Target, a Trm112 family protein from Bacteroidota: MKIATIKKLCCPFDHADLQLTTISTNLEGDVLEGFLHCTTCTRLYPIVKGIPIMSPDEYREFSLEQPLLERWEKHLEGKTYKNFRLTGTAVNVIDKQ

Starting design, a 63-residue minibinder: DDDDEEVEEVAAEIARNIRKANGTLKYSEKGPPFFFVIKRKNKNTYVVLFVFPNGTLIIRVIQ

The site consists mostly of target loops. The binder's first helix lies against target Met1, Lys2, Thr5 and Lys8, and the following loop reaches Val48, Lys49, Ile51, Ile53, Tyr59 and Leu64. Its first strand forms backbone hydrogen bonds with target Cys10 and Met54.

Nothing here is measured: all structures and effects on binding are computed predictions. Each design applies mutations to the best design so far and is compared with it. Mutated residues always belong to the binder.

## Design 1

Q: Ile18 rests on target Ile51, and Leu25 on target Val48, Lys49 and Ile51. What do Ile18→Gly and Leu25→Ser do?

A: They are predicted to destabilize the complex, so the starting design stays. Gly18 only grazes target Ile51, and Ser25 target Lys49, while a salt bridge and a backbone hydrogen bond disappear elsewhere. Uncovering this nonpolar patch is the likely cost.

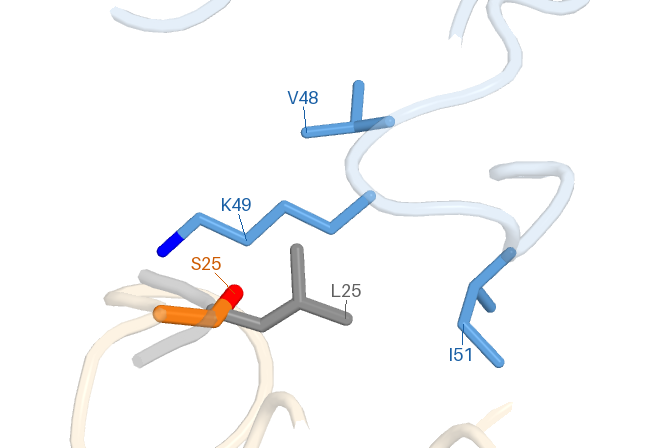
Leu25→Ser, with the old side chain in gray, the new in orange, and target Val48, Lys49 and Ile51 in blue. Only one of the repeated predictions is pictured each time, with dashes for its possible hydrogen bonds; only those that persist from model to model count as bonds in the text.

## Design 2

Q: Phe35 touches target Pro12 and Pro56 and pairs its backbone with target Met54. What follows from Phe35→Ile?

A: Predicted stability is about the same, and the mutation is not kept. Isoleucine makes the same contacts, suggesting that a ring is unnecessary here.

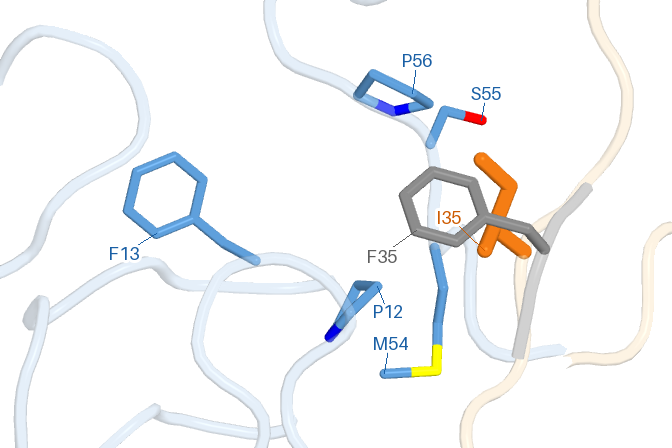
Phe35→Ile beside target Pro12, Met54 and Pro56.

## Design 3

Q: Pro32 meets target Tyr59, Phe34 target Ile53, and Phe35 target Pro12 and Pro56. How do Pro32→Lys, Phe34→Gln and Phe35→Ile fare together?

A: The combination is predicted to stabilize the complex and is carried forward. Lys32 and Gln34 keep the old partners, while Ile35 leaves target Pro12. Binder Glu13 gains a hydrogen bond to target Thr5, and binder Pro33 reaches target Tyr59. Since Phe35→Ile alone is neutral, the gain probably involves position 32 or 34, where polar tips may suit partial exposure to water.

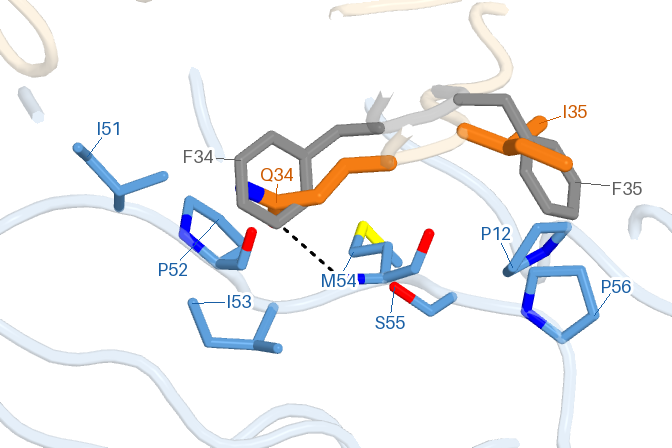
Phe34→Gln and Phe35→Ile near target Pro12, Ile53, Met54 and Pro56.

## Design 4

Q: Glu29 sits near target Glu61, and Lys39 brushes target Lys8 and Cys10. What happens with Glu29→Lys and Lys39→Arg?

A: Both are kept, as the pair is predicted to stabilize the complex. Lys29 lies against target Tyr59 and hydrogen-bonds to the backbone of target Glu58 and Tyr59. Arg39 contacts target Cys10, bonds to the backbone of target His15 and forms a salt bridge with target Asp17. Relief of repulsion between the glutamates and the new charge pair may both help, but their shares cannot be separated.

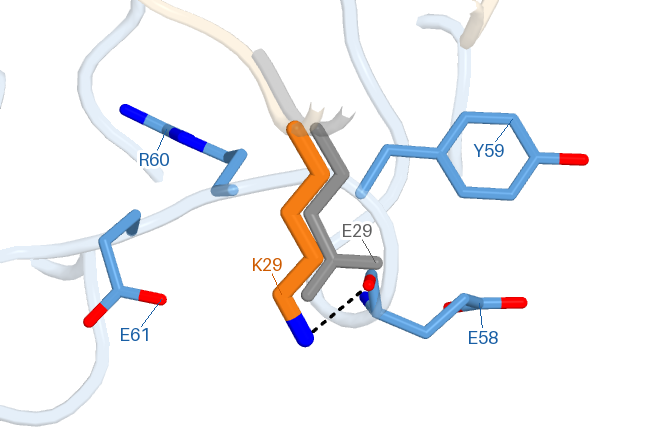
Glu29→Lys beside target Glu58, Tyr59, Arg60 and Glu61.

## Design 5

Q: In the binder's loop, Lys32 leans on target Tyr59. What does Lys32→Ile do?

A: It is predicted to destabilize the complex and is dropped. Ile32 still meets the tyrosine, but binder Pro33 no longer does, and binder Gln34 leaves target Ile53. A side chain branched near the backbone may distort the approach to the strand.

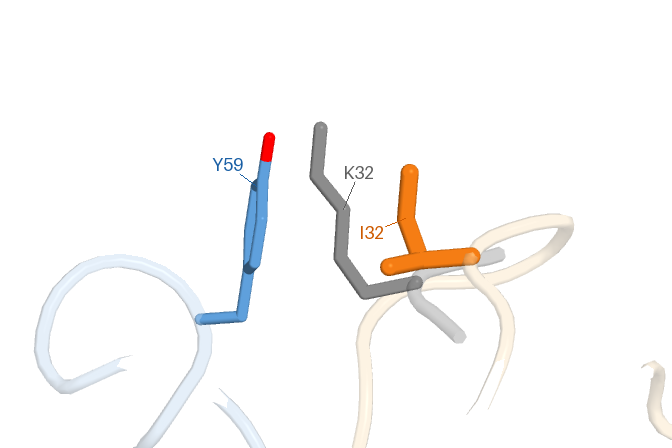
Lys32→Ile next to target Tyr59.

## Design 6

Q: Gln34 touches target Ile53 and hydrogen-bonds to target Met54 and Ser55. Val37 covers target Cys10, Pro12 and His15, and Tyr46 also meets that histidine. What comes of Gln34→Ile, Val37→Gln and Tyr46→Gln?

A: Together they are predicted to destabilize the complex, and none is kept. Gln37 retains valine's contacts and Gln46 bonds to target His15, but nonpolar Ile34 cannot make glutamine's hydrogen bonds. That loss may contribute, as may removing the tyrosine ring.

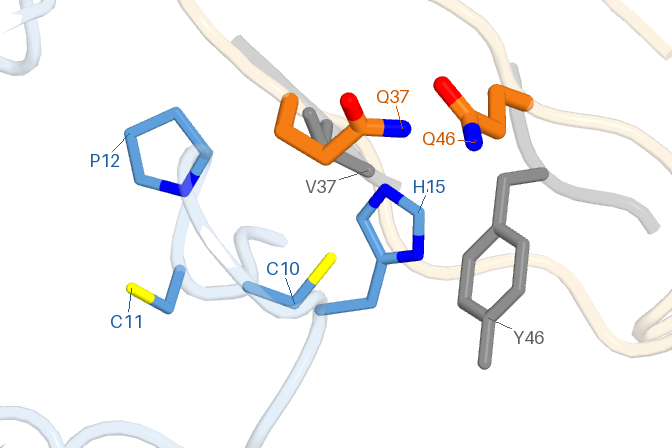
Val37→Gln and Tyr46→Gln around target Cys10, Pro12 and His15.

## Design 7

Q: Ile62, on the binder's third strand, just reaches target His15. What is the effect of Ile62→Leu?

A: The swap is predicted to leave stability essentially unchanged, so Ile62 stays. Leucine's contact is equally faint, probably too peripheral for branching to matter.

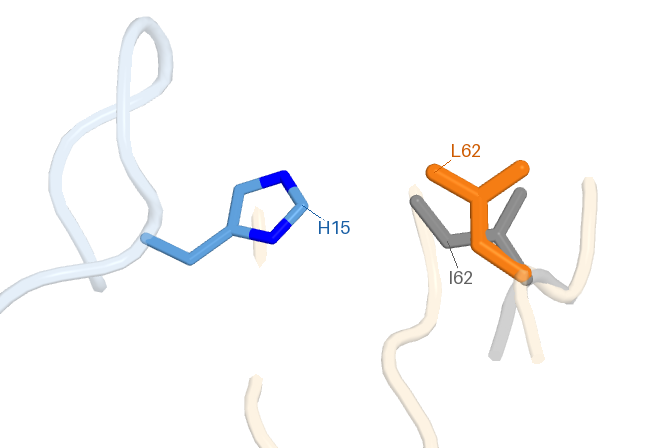
Ile62→Leu near target His15.

## Design 8

Q: Tyr46, on the binder's second strand, lies against target His15. How does Tyr46→Gln fare alone?

A: This mutation is predicted to destabilize the complex and is set aside. Gln46 keeps the contact and adds a hydrogen bond to the histidine. A broad ring may offer more than a bond that must compete with water.

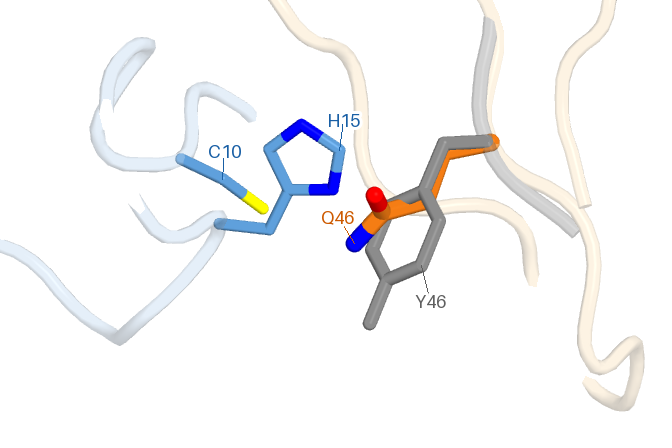
Tyr46→Gln beside target Cys10 and His15.

## Design 9

Q: Lys29 bonds to target Glu58 and Tyr59, Ile35 touches target Pro56, and Phe36 sits among target Leu9, Pro52 and Met54. What do Lys29→Asn, Ile35→Phe and Phe36→Trp do?

A: The trio is predicted to destabilize the complex and is discarded. Phe35 adds contact with target Tyr59 and Trp36 with target Met1, while Asn29 trades lysine's partners for a bond to target Ser55. Binder Gln34 loses its own bond to that serine. The larger rings may crowd the strand, or the altered loop may be responsible.

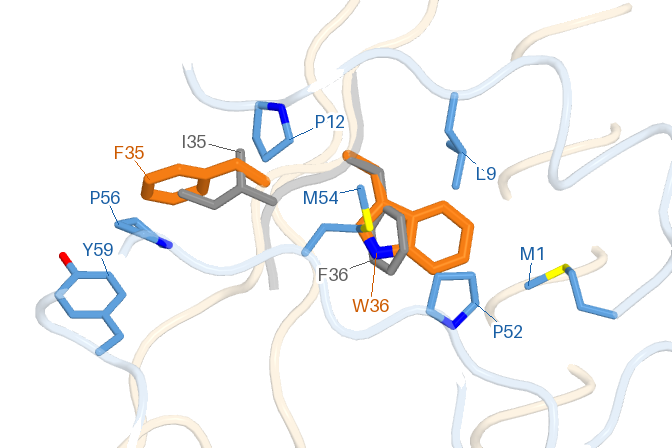
Phe36→Trp and Ile35→Phe among target Met1, Leu9, Pro52, Met54, Pro56 and Tyr59.

## Design 10

Q: With Lys29 still on target Glu58 and Tyr59, and Phe36 on target Leu9, Pro52 and Met54, what follows from Lys29→Met and Phe36→Ile?

A: They are predicted to destabilize the complex greatly, and neither is kept. Met29 loses the hydrogen bonds and merely skims target Leu64, while Ile36 retains only target Met54. An underfilled hydrophobic pocket and a loosened loop are both plausible causes.

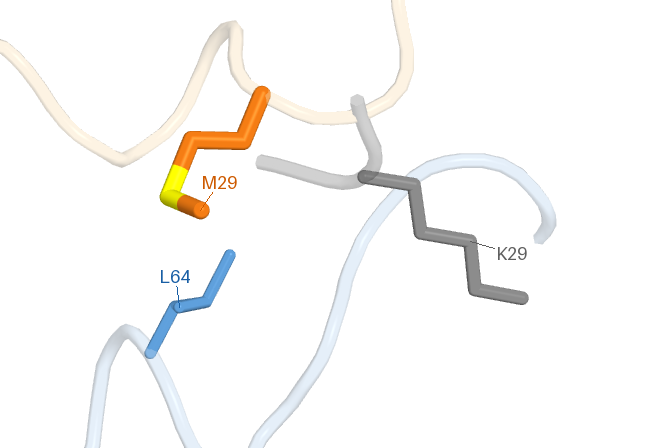
Lys29→Met near target Leu64, with the old binder laid onto the new pose.

## Design 11

Q: Starting from those same contacts, what about Lys29→Gly and Phe36→Leu?

A: A large destabilization is predicted, and the pair is dropped. Gly29 hardly reaches target Tyr59, and Leu36 misses target Leu9 and Pro52, as isoleucine does. Hydrophobicity without the ring's reach seems insufficient, although glycine may also make the loop too flexible.

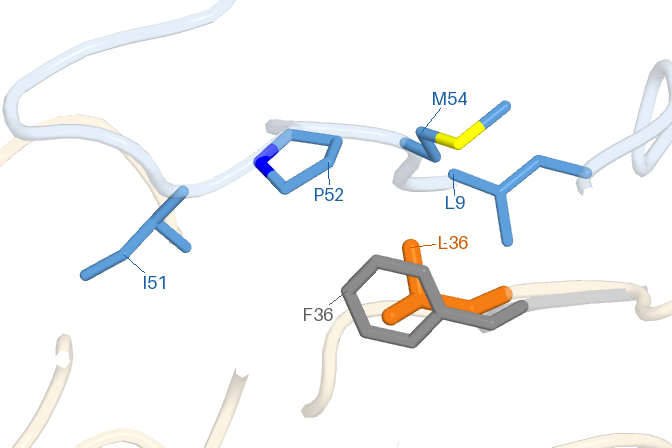
Phe36→Leu among target Leu9, Ile51, Pro52 and Met54.

## Design 12

Q: Val10, in the binder's helix, touches target Thr5, and Phe36 spans target Leu9, Pro52 and Met54. How do Val10→Gln and Phe36→Met fare?

A: This pair is predicted to destabilize the complex severely and is rejected. Gln10 contacts target Thr5 and Lys8, Met36 misses target Leu9, and binder Gln34 loses its hydrogen bonds. All the large losses share a nonaromatic residue 36 that fails to reach target Leu9. That implicates the ring, though no design changes it alone.

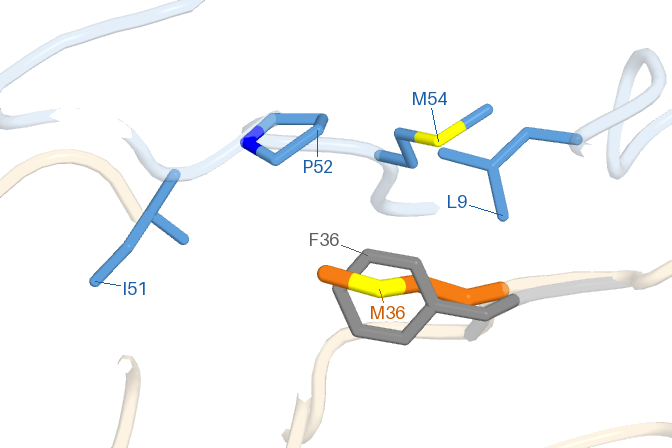
Phe36→Met among target Leu9, Ile51, Pro52 and Met54.

## Design 13

Q: Ser28, in the binder's loop, hydrogen-bonds to target Ser55. What does Ser28→Leu do?

A: It is predicted to stabilize the complex, giving a new best design so far. Leu28 only grazes target Ile53, but its neighbors rearrange. Binder Lys26 and Tyr27 settle on target Leu64, with Tyr27 bonding to its backbone, and binder Lys29 exchanges its hydrogen bonds for a salt bridge with target Glu61. The benefit probably comes from this shifted loop more than from leucine's own contact.

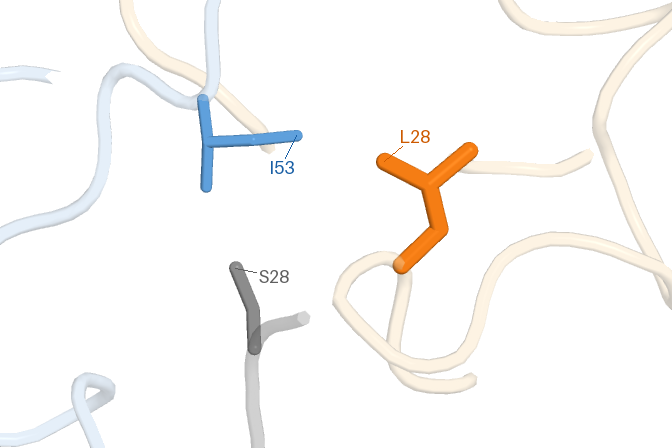
Ser28→Leu near target Ile53, with the old binder laid onto the new pose.

## Design 14

Q: Ile18 rests on target Ile51, which Ala21 just brushes. Tyr27 contacts target Val48, Ile53, Leu64 and Leu68 and bonds to the backbone of that Leu64. What comes of Ile18→Met, Ala21→Glu and Tyr27→Phe?

A: The set is predicted to destabilize the complex and is not kept. Met18 holds target Ile51, Glu21 meets target Lys49 and Ile51, and Phe27 preserves the ring contacts without the hydrogen bond. The missing hydroxyl is one likely cost; a charge beside nonpolar Ile51 could be another.

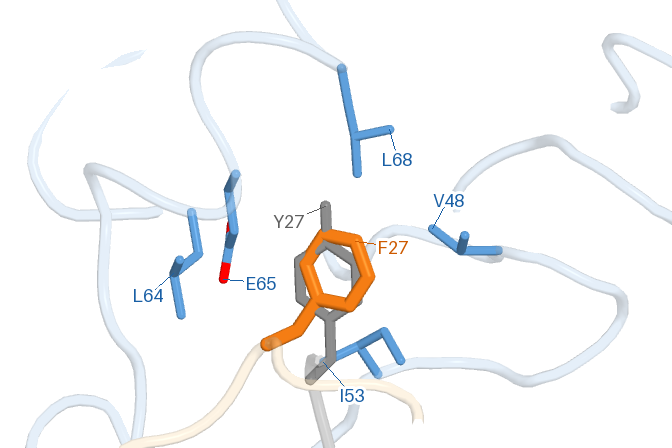
Tyr27→Phe among target Val48, Ile53, Leu64 and Leu68.

## Design 15

Q: Tyr46 still rests on target His15. What does Tyr46→Gln do now that the binder carries Leu28?

A: Once more it is predicted to destabilize the complex, so tyrosine stays. Gln46 bonds to both the side chain and backbone of target His15, yet this apparently cannot replace the ring, which may also support the binder's own sheet.

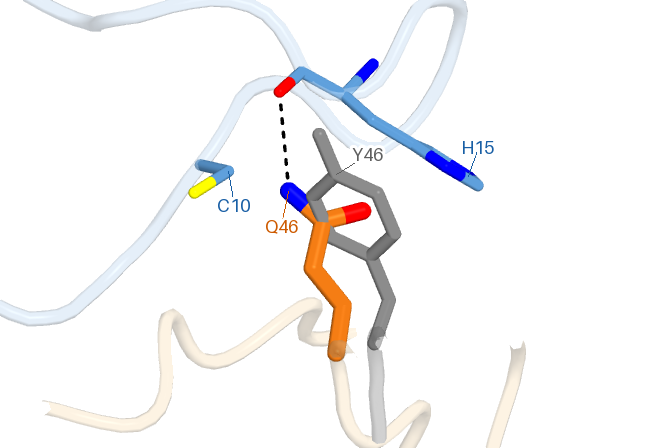
Tyr46→Gln next to target Cys10 and His15.

## Design 16

Q: Asn17 touches target Met1, Tyr27 bonds to target Leu64 within its nonpolar patch, and Leu28 skims target Ile53. What happens with Asn17→Ile, Tyr27→Phe and Leu28→Thr?

A: These mutations are predicted to destabilize the complex and are dropped. Ile17 adds contact with target Gly50 and Ile51, Thr28 touches the target only lightly, and Phe27 again lacks the hydrogen bond. Binder Lys26 leaves target Leu64, and binder Lys29 returns to its earlier partners, suggesting that the loop shift is partly undone.

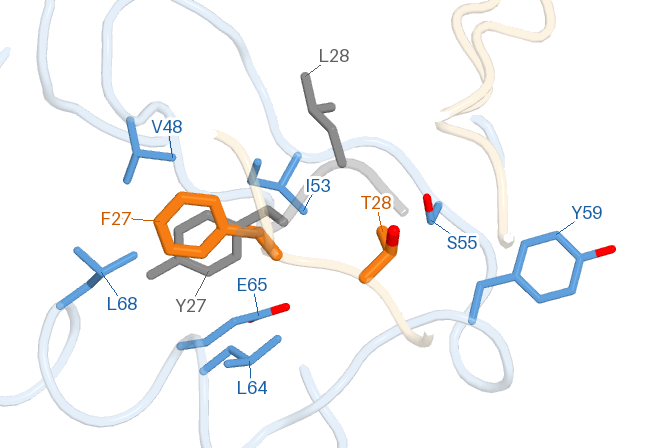
Tyr27→Phe and Leu28→Thr near target Val48, Ile53, Ser55, Tyr59 and Leu64.

## Design 17

Q: Glu13 contacts target Met1 and bonds to target Lys2 and Thr5. Lys26 lies on target Leu64, and Pro33 grazes target Tyr59. What do Glu13→Asp, Lys26→Arg and Pro33→Ala do?

A: They are predicted to destabilize the complex, and none is retained. Asp13 keeps glutamate's contacts, Arg26 largely withdraws from target Leu64, and the Ala33 backbone bonds to target Ser55. Binder Gln34 loses target Ile53 and Ser55, and binder Lys29 loses its salt bridge. Removing proline's rigidity may loosen the loop, but no mutation is isolated.

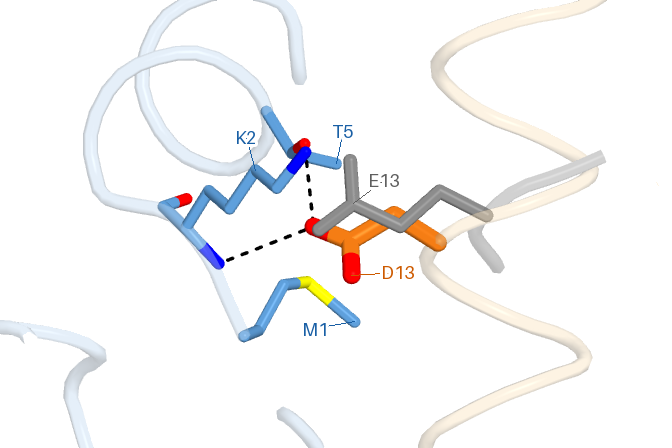
Glu13→Asp beside target Met1, Lys2 and Thr5.

## Design 18

Q: Val10 meets target Thr5, and Leu28 lightly touches target Ile53. What is the effect of Val10→Ala and Leu28→Gln?

A: Little change in stability is predicted, and the best design so far stands. Ala10 only brushes target Thr5 and Lys8, while Gln28 has no lasting target contact. Binder Ile14 now reaches target Thr5, perhaps compensating. Neither valine nor leucine seems essential at these positions.

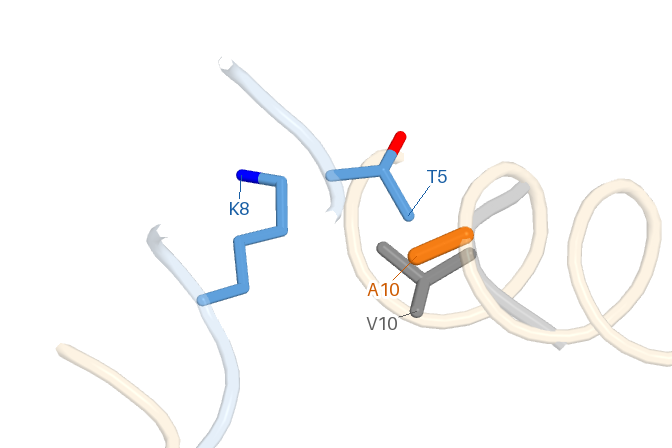
Val10→Ala beside target Thr5 and Lys8.

## What this target wants

The best design overall is design 13: DDDDEEVEEVAAEIARNIRKANGTLKYLKKGKPQIFVIRRKNKNTYVVLFVFPNGTLIIRVIQ

It carries Ser28→Leu, Glu29→Lys, Pro32→Lys, Phe34→Gln, Phe35→Ile and Lys39→Arg. Together these are predicted to stabilize the complex greatly relative to the start, and the interface is modelled with confidence.

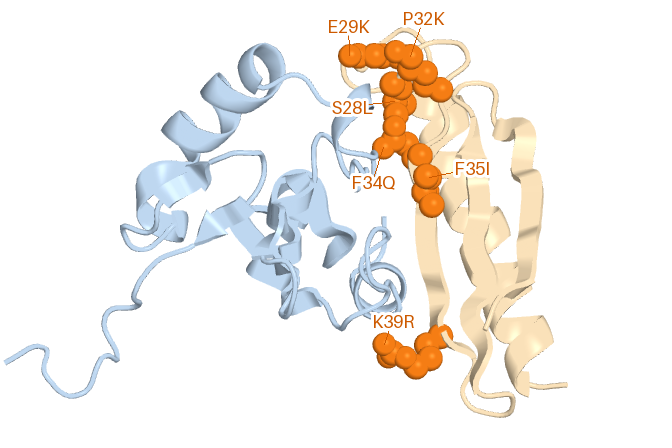
The whole final complex, with the target pale blue, the binder pale orange and side chains that differ from the start as orange spheres.

The predictions favor a binder strand whose backbone pairs with target Met54 and Cys10 through positions 35 and 37. Between them, Phe36 reaches target Leu9, Pro52 and Met54; designs with Ile, Leu or Met here fare worst, and the one with Trp also falls behind. Position 35 accepts Ile or Phe. Around this core, the favored binder has Gln34 bonding to target Met54 and Ser55, Arg39 pairing with target Asp17, and the Tyr46 ring against target His15.

In the binder's helix and loop, the predictions favor nonpolar Ile18 and Leu25 over target Ile51, and Tyr27 with its hydroxyl at target Leu64. They also favor lysine at 29 near acidic target Glu61, and lysine over isoleucine at 32. Position 28 does better with leucine than serine, probably indirectly, and appears to tolerate glutamine.

They argue against stripping nonpolar cover, placing like charges together, or trading the Tyr46 ring for extra hydrogen bonds. New contacts at a mutated position need not improve predicted stability, so check what its neighbors gain and lose as well.